# Swapping residues in a nanobody against a barstar domain protein

The target was a barstar (barnase inhibitor) domain-containing protein from Streptosporangiales.

Target sequence: MTAARPLPQWLTVSTGPAPAVIDGRACRTRAAFFEEAARVLRFPDYFGRNWDAFADSLSDATRAGTLTLVVEHAEDLLSAEPPEQFATLLSILAEAAHTGLTITLYADPDHEAPLRQRATEALT

Starting nanobody, numbered sequentially along the chain: QVKLQESGGGLVQPGESLTLSCAVSVRLFEFKSVGWYRQAPGKQREMVASINFIGNTKYLDSVKGRFTVSRDNTKNTVKLQMNSLKPEDTAIYYCNARGFGGSGDEHYWGQGTQVTVSS

Structure prediction before any mutation:
């Protein structure tokens, strides 16, 4: 098999796992987030649906290899919960980032500034 | 109920090192930051070192370069490595954790551990 010429810059072939994609509109509450996260990240049936269990399951997933997480409509993620729930999520994601998680939050353009503010408040 | 328990204090000579450890009864991801404060007799309690949940650290200027704060999320512990100790470092050292808010009390404190650096 000859690797005769490079692919065009607009085309990438990757051996890495495809990103896990979560729709933030389906995750306005903590309970709904745990259901979507378990489905998308393929957590085992015994997943406990609490932050401790989420942290442990996410840690297990990142030990198995790199994990790319995308949240679409992230302005809605945990939007029906007190602010500390979003902050707790970010705290857990930051731990997982040390072991191979990357995460991208997408928002509609008119929600970018509020989402950045929300994240900044959780981080500081 | 959040409990913080310090250990590792003691009496040392100038120039020596100590490691303080703080056992935390809940997962460290519950806190925005964790760290160490100290209080010498007759003085106000002052922040010595802190580390937030994304790994950023802050230090009191007089300890920078000598002290290192760290956290171990697996063991639920916070540590303060204290090198090149001076008599001016003599104080009660308190483990501190700062919550994300919404609990009614943003700061949690240990009972303190005495560090004495003889002159």
């Amino acid at each position: 098999m000859t690797a005769a010429r490079p692919l065009p810059q607009w085309l990438t072939v990757s051996t890495g796992p495809a990103p896990a994609v979560i729709d933030g509109r389906a995750c306005r509450t903590r309970a709904a987030f745990f259901e979507e996260a378990a489905r998308v990240l393929r957590f085992p049936d015994y997943f406990g649906r609490n932050w401790d269990a989420f942290a442990d399951s996410l840690s297990d997933a990142t030990r198995a290899g790199t994990l790319t997480l995308v949240v679409e409509h992230a302005e809605d993620l945990l939007s029906a919960e007190p602010p500390e729930q979003f902050a707790t999520l970010l705290s857990i994601l930051a731990e997982a980032a040390h072991t191979g998680l990357t995460i991208t939050l997408y928002a509609d353009p008119d929600h970018e500034a509020p989402l950045r503010q929300r994240a900044t408040e959780a981080l500081t | 109920q959040v409990k913080l328990q310090e250990s590792g204090g003691g009496l040392v000579q100038p120039g020596e090192s100590l490691t303080l450890s703080c056992a935390v009864s809940v997962r460290l991801f519950e806190f925005k930051s964790v760290g160490w404060y100290r209080q010498a007799p007759g003085k106000q309690r002052e922040m010595v070192a802190s580390i937030n949940f994304i790994g950023n650290t802050k230090y009191l200027d007089s300890v920078k370069g000598r002290f290192t704060v760290s956290r171990d999320n697996t063991k639920n512990t916070v540590k303060l490595q204290m090198n090149s100790l001076k008599p001016e470092d003599t104080a009660i050292y308190y483990c501190n954790a700062r919550g994300f808010g919404g609990s009614g009390d943003e700061h949690y404190w240990g009972q303190g551990t005495q560090v004495t650096v003889s002159s």

All structures and effects were computed rather than measured, with each outcome drawn from a comparison of predicted interfaces.

## CDR1 and CDR3 against the target's helices

The first design, R27N/F29W in the binder's CDR1, was predicted to bind far worse than the start. R27 had formed a salt bridge with target D56. F29 had nestled among target W51, D52, A55, T88, S91, I92 and E95, its backbone hydrogen-bonded to S91. The model could not place the variant reliably, so the lost charge and the bulkier ring both remained possible causes.

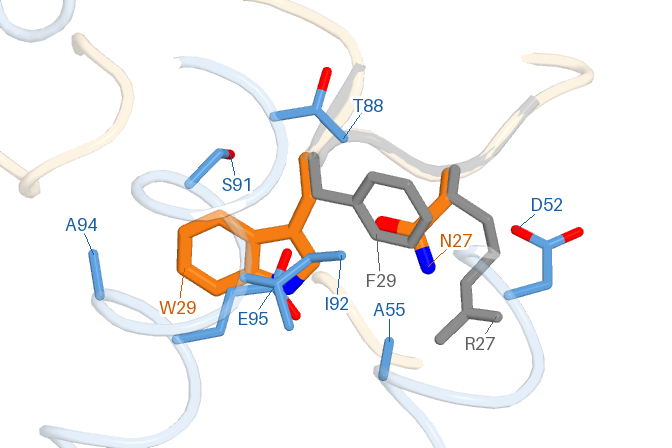
R27N/F29W laid onto the earlier pose near target D52, S91 and I92, with old side chains gray, new ones orange and target residues blue. Dashes in these pictures mark polar contacts in a single prediction; the text goes by what most predictions agree on, which may be fewer bonds.

G102N, in CDR3, left predicted binding about the same, and the start remained the running best. Glycine and asparagine alike only grazed target E84.

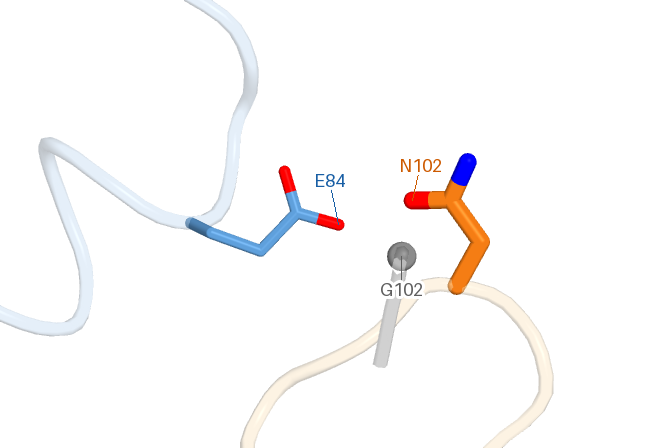
G102N beside target E84, with the old binder laid onto the new pose.

F100Y/G102D brought a large predicted loss. Binder F100 had rested on target A87 and S91, and no dependable pose emerged after the swaps. The added hydroxyl may have suited that surface poorly, or the aspartate may have been repelled by target E84.

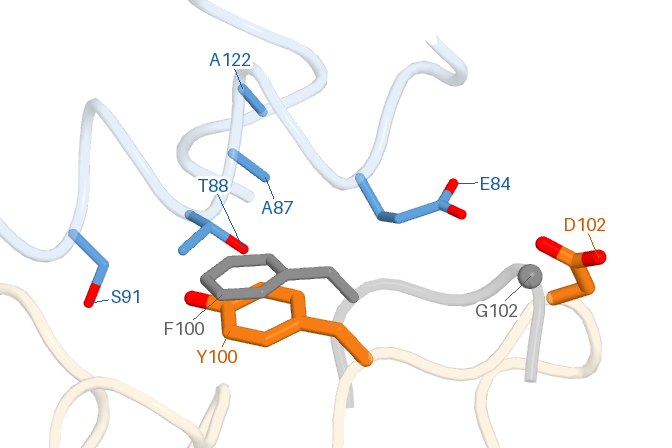
F100Y/G102D with target E84, A87, T88 and S91.

## CDR2 and the surface around target S91

With F53V, in CDR2, the nanobody was about as likely to bind, by the model, and the swap was not kept. F53 had covered target L90, S91, A94, A122 and L123, a mostly nonpolar patch. Valine reached only S91, and binder F100 lost its own S91 contact. The contacts did not explain why this cost so little.

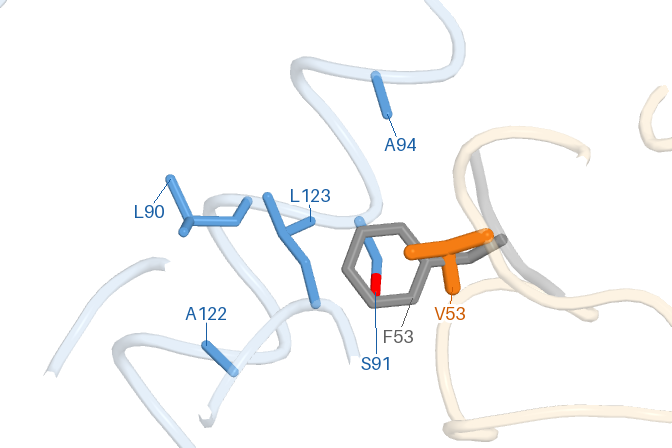
F53V with target L90, S91, A94, A122 and L123.

Predicted binding was much weaker for F29K/F53M, which had no trustworthy pose. Lysine put a charge where a ring had lain against target W51 and I92, a plausible penalty because burying charge is costly. The flexible methionine at 53 could also have contributed.

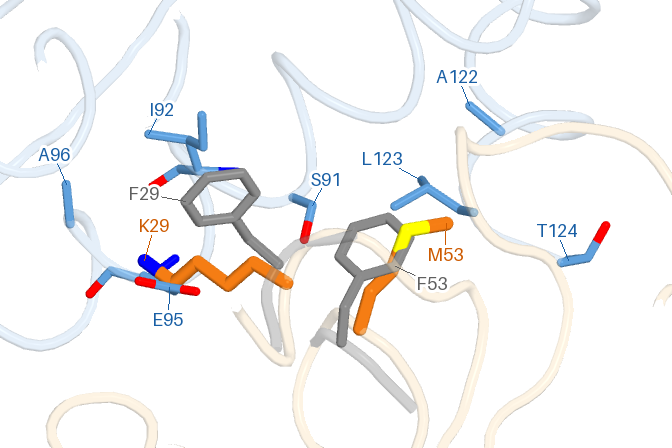
F29K/F53M laid onto the earlier pose, near target S91, I92, E95 and L123.

F53Y/R98K was expected to reduce affinity sharply. It added a hydroxyl to the ring facing target L90 and L123, and changed a CDR3 arginine that had no consistent target contact. With the variant's placement uncertain, a polar mismatch could not be told apart from an effect on loop shape.

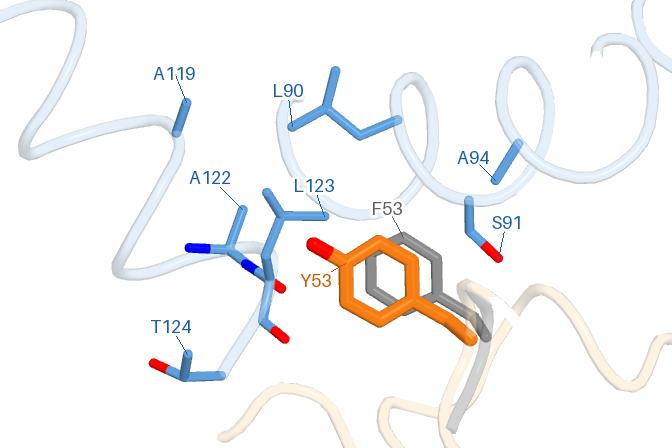
F53Y laid onto the earlier pose, near target L90, A94, A122 and L123.

F29T/F53D made the nanobody far less likely to bind, by the model. Both rings gave way to small polar side chains, and the prediction settled on no clear pose. Threonine probably filled less space beside target I92, while aspartate seemed ill suited to the patch of leucines and alanines.

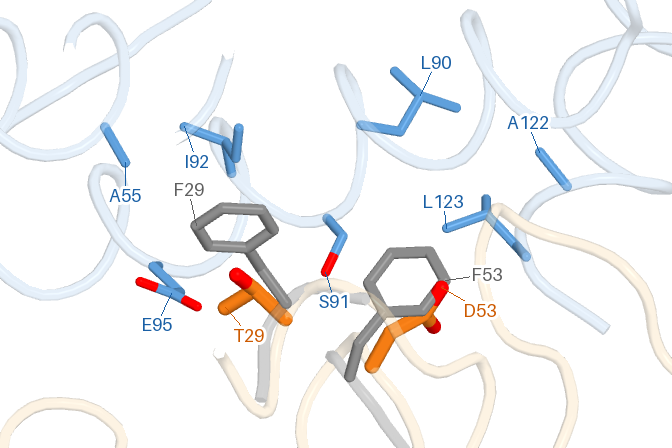
F29T/F53D laid onto the earlier pose, near target A55, L90, I92 and L123.

I54V/F100L was a predicted loss. Binder I54 had only brushed target A94 and L123, whereas F100 had lain against A87 and S91. Losing the flat ring therefore looked the likelier cause, though there was no reliable pose to confirm it.

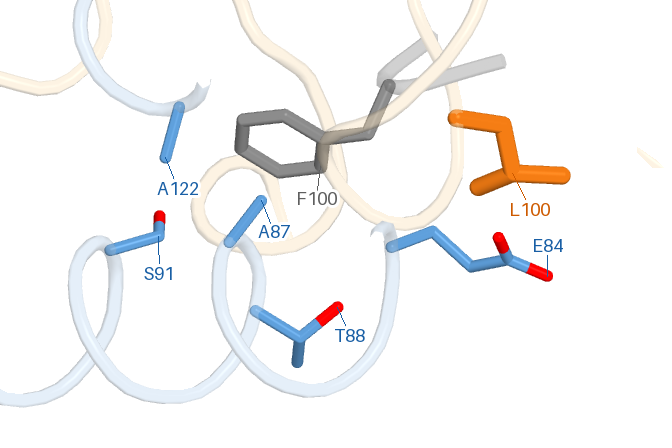
F100L laid onto the earlier pose, near target E84, A87, T88 and S91.

F53L/G102N was predicted to bind much worse, and its position on the target was unresolved. Since G102N alone had changed little, suspicion fell on leucine replacing the ring that had spanned target L90 to L123. Size alone could not explain it, as the smaller valine had been tolerated.

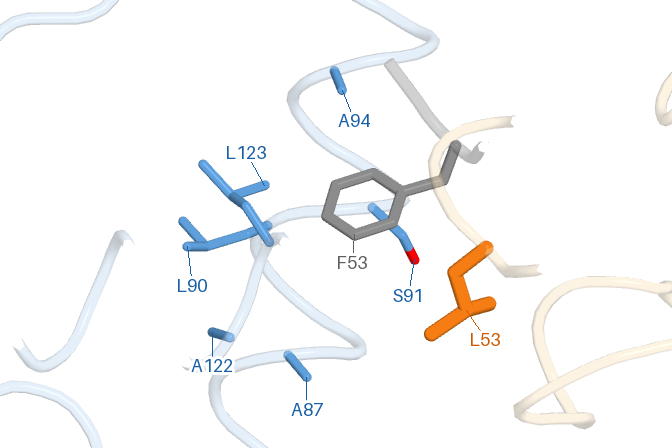
F53L with target L90, S91, A94, A122 and L123.

## CDR1 near target W51 and D52

E30Y/S33D gave a large predicted gain and became the running best. Binder E30 had held a negative charge close to target D52. Tyrosine instead hydrogen-bonded to D52 and lay against W51, D52 and T88, apparently replacing repulsion with a good fit. Position 33 made no lasting target contact before or after, so the contacts pointed to Y30, although neither swap was tried alone.

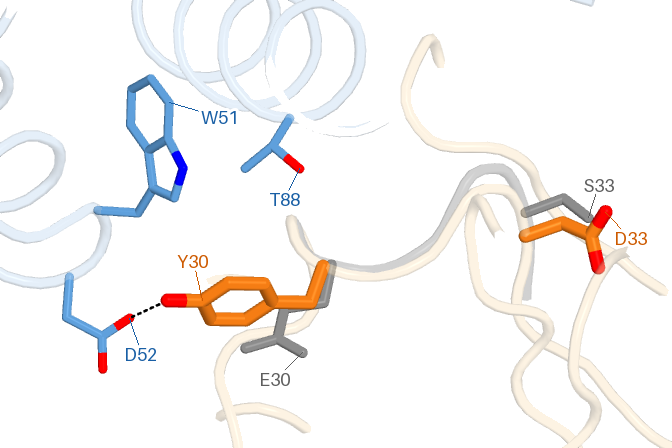
E30Y/S33D with target W51, D52 and T88.

On that background, F29R/K32Q was expected to reduce affinity greatly. It removed the ring seated against target W51 and I92, along with the lysine that had touched target T124 and hydrogen-bonded to its backbone. No convincing pose remained, and either loss could have mattered.

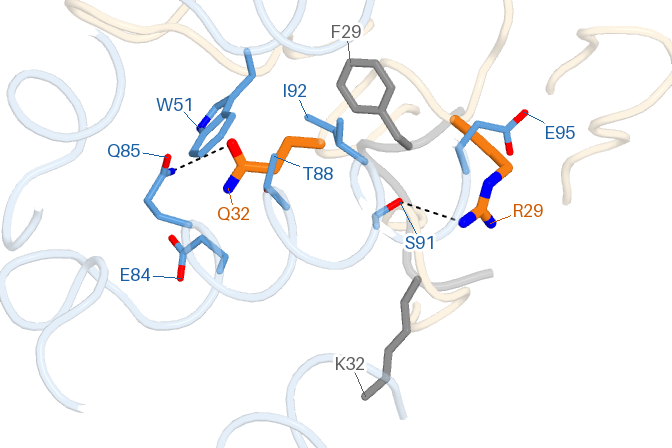
F29R/K32Q with target W51, T88, S91 and I92.

## CDR2 near target H98 and L123

Predicted binding was stronger with G55D, which joined E30Y/S33D in the running best. The glycine had made no stable contact, while aspartate hydrogen-bonded to target H98. A carboxylate is a good acceptor for a histidine NH, so this bond probably accounted for the gain.

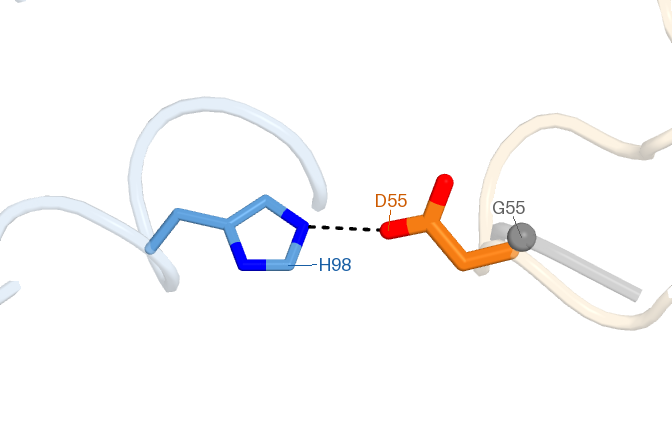
G55D with target H98.

F53Y on its own produced a large predicted loss. Tyrosine hydrogen-bonded to the backbone of target A122 and L123, but gave up phenylalanine's packing against L90 and A122. Elsewhere, binder F29 stopped packing against target S91, binder I54 left target L123, and binder K32 lost a hydrogen bond to the target's E121 backbone. Satisfying the hydroxyl seemingly shifted the interface at a price the new bonds could not repay.

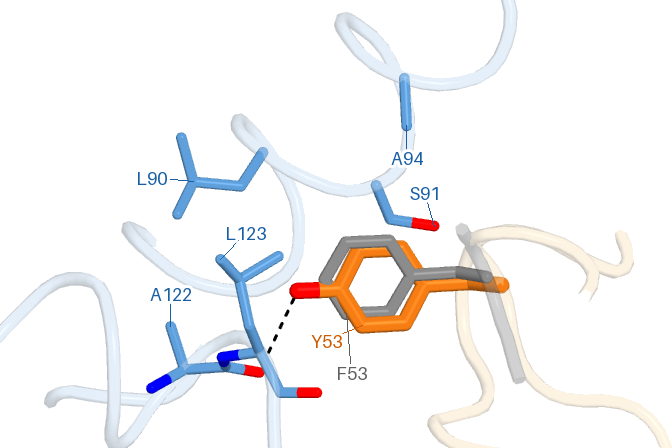
F53Y with target L90, S91, A94, A122 and L123.

## CDR3 and the neighboring loops

G102N/D105V was predicted to bind better, and both swaps were carried forward. Neither CDR3 position held a persistent target contact before or after, so the contacts offered no explanation. Removing a negative charge might have helped against this acidic surface, but D105V was never tested alone.

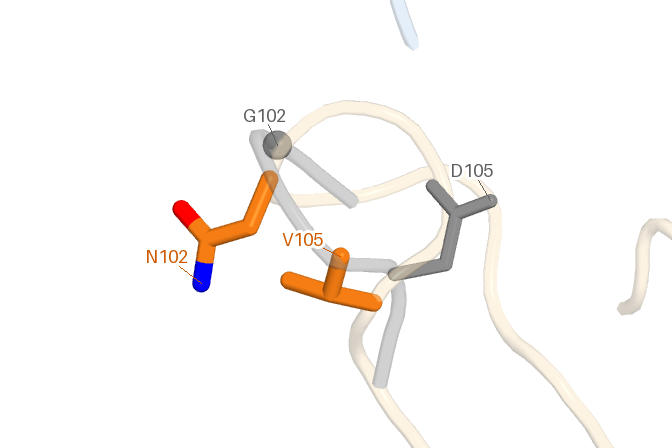
G102N/D105V, with no target residue close enough to be drawn.

Y30R/F100L was far less likely to bind than the new running best, by the model. Arginine kept none of Y30's contacts with target W51, D52 and T88. F100 had by then stretched across target E84, A87, T88 and S91, while leucine met only E84. Binder F29 and F53 also lost packing against target S91 and A94, respectively. A new salt bridge from binder R27 to target D52 evidently did not compensate.

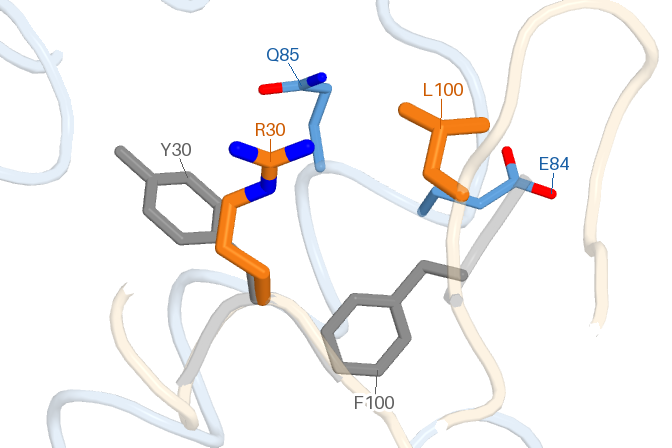
Y30R/F100L near target E84 and Q85, with the old binder laid onto the new pose.

I54V alone made no appreciable difference to predicted binding and was not kept. Valine leaned on target L123 as isoleucine had, which supported F100L as the cause of the earlier I54V/F100L loss.

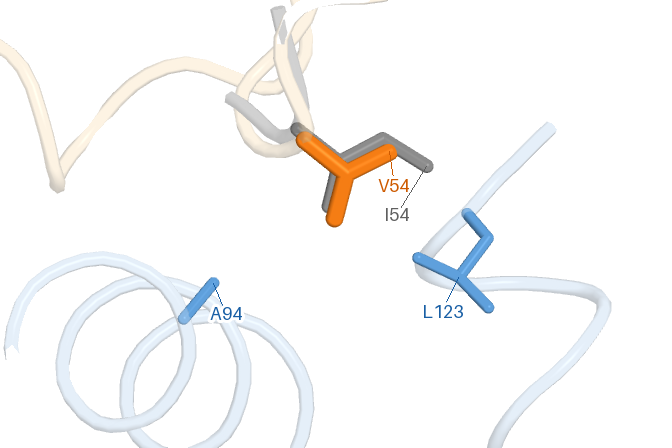
I54V with target A94 and L123.

F53L by itself weakened predicted binding. Leucine retained target S91 and L123 but let go of L90, A94 and A122. Binder I54 also lost target L123, and binder F100 lost target T88. The ring may have helped seat its neighbors, although valine's neutral result in the starting design showed that lost packing was not the whole explanation.

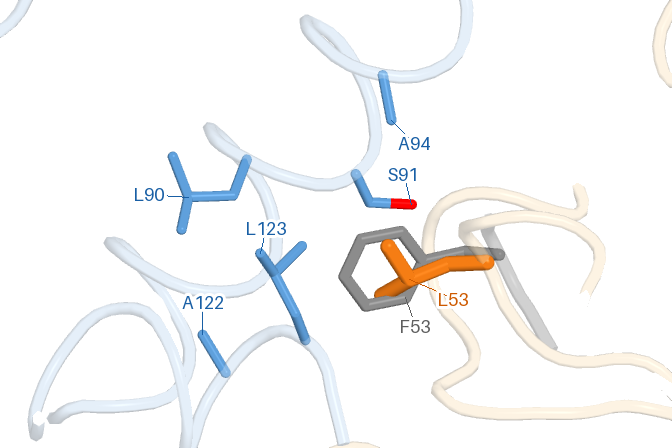
F53L with target L90, S91, A94, A122 and L123.

## The whole interface

The best design overall carried E30Y/S33D/G55D/G102N/D105V. It was predicted to bind far better than the start, with a confidently modelled interface.

Final sequence: QVKLQESGGGLVQPGESLTLSCAVSVRLFYFKDVGWYRQAPGKQREMVASINFIDNTKYLDSVKGRFTVSRDNTKNTVKLQMNSLKPEDTAIYYCNARGFGNSGVEHYWGQGTQVTVSS

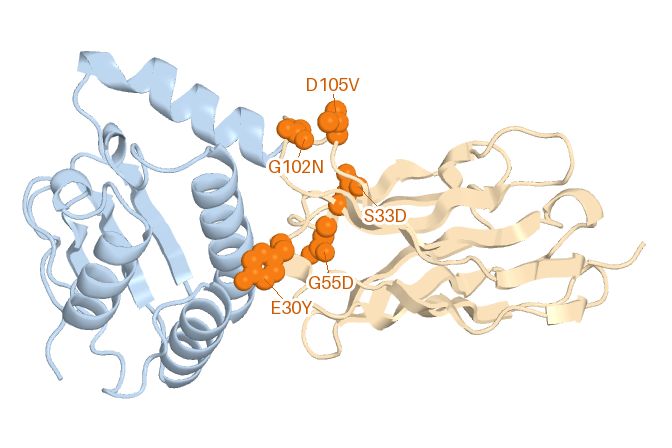
The final complex, with the target pale blue, the binder pale orange and side chains that differ from the start as orange spheres.

The predictions favored a binder that laid aromatic rings on the target's helices: F29 against W51 and I92, Y30 against W51 and D52, F53 on the patch around L90 and L123, and F100 along A87, T88 and S91. Every design that replaced F29 or F100 was a predicted loss, though each included a second swap. Around these rings, the favored design had polar partners: binder R27 for target D56, binder K32 for the backbone of target E121 and T124, and binder D55 for target H98. Binder position 54 accepted either isoleucine or valine.

The predictions argued against an acidic residue at binder position 30, next to target D52, and against tyrosine or leucine at 53, where only valine had proved a neutral substitute. A ring hydroxyl appeared useful where it met a target carboxylate, but costly on the nonpolar patch, where its hydrogen bonds came at the expense of packing.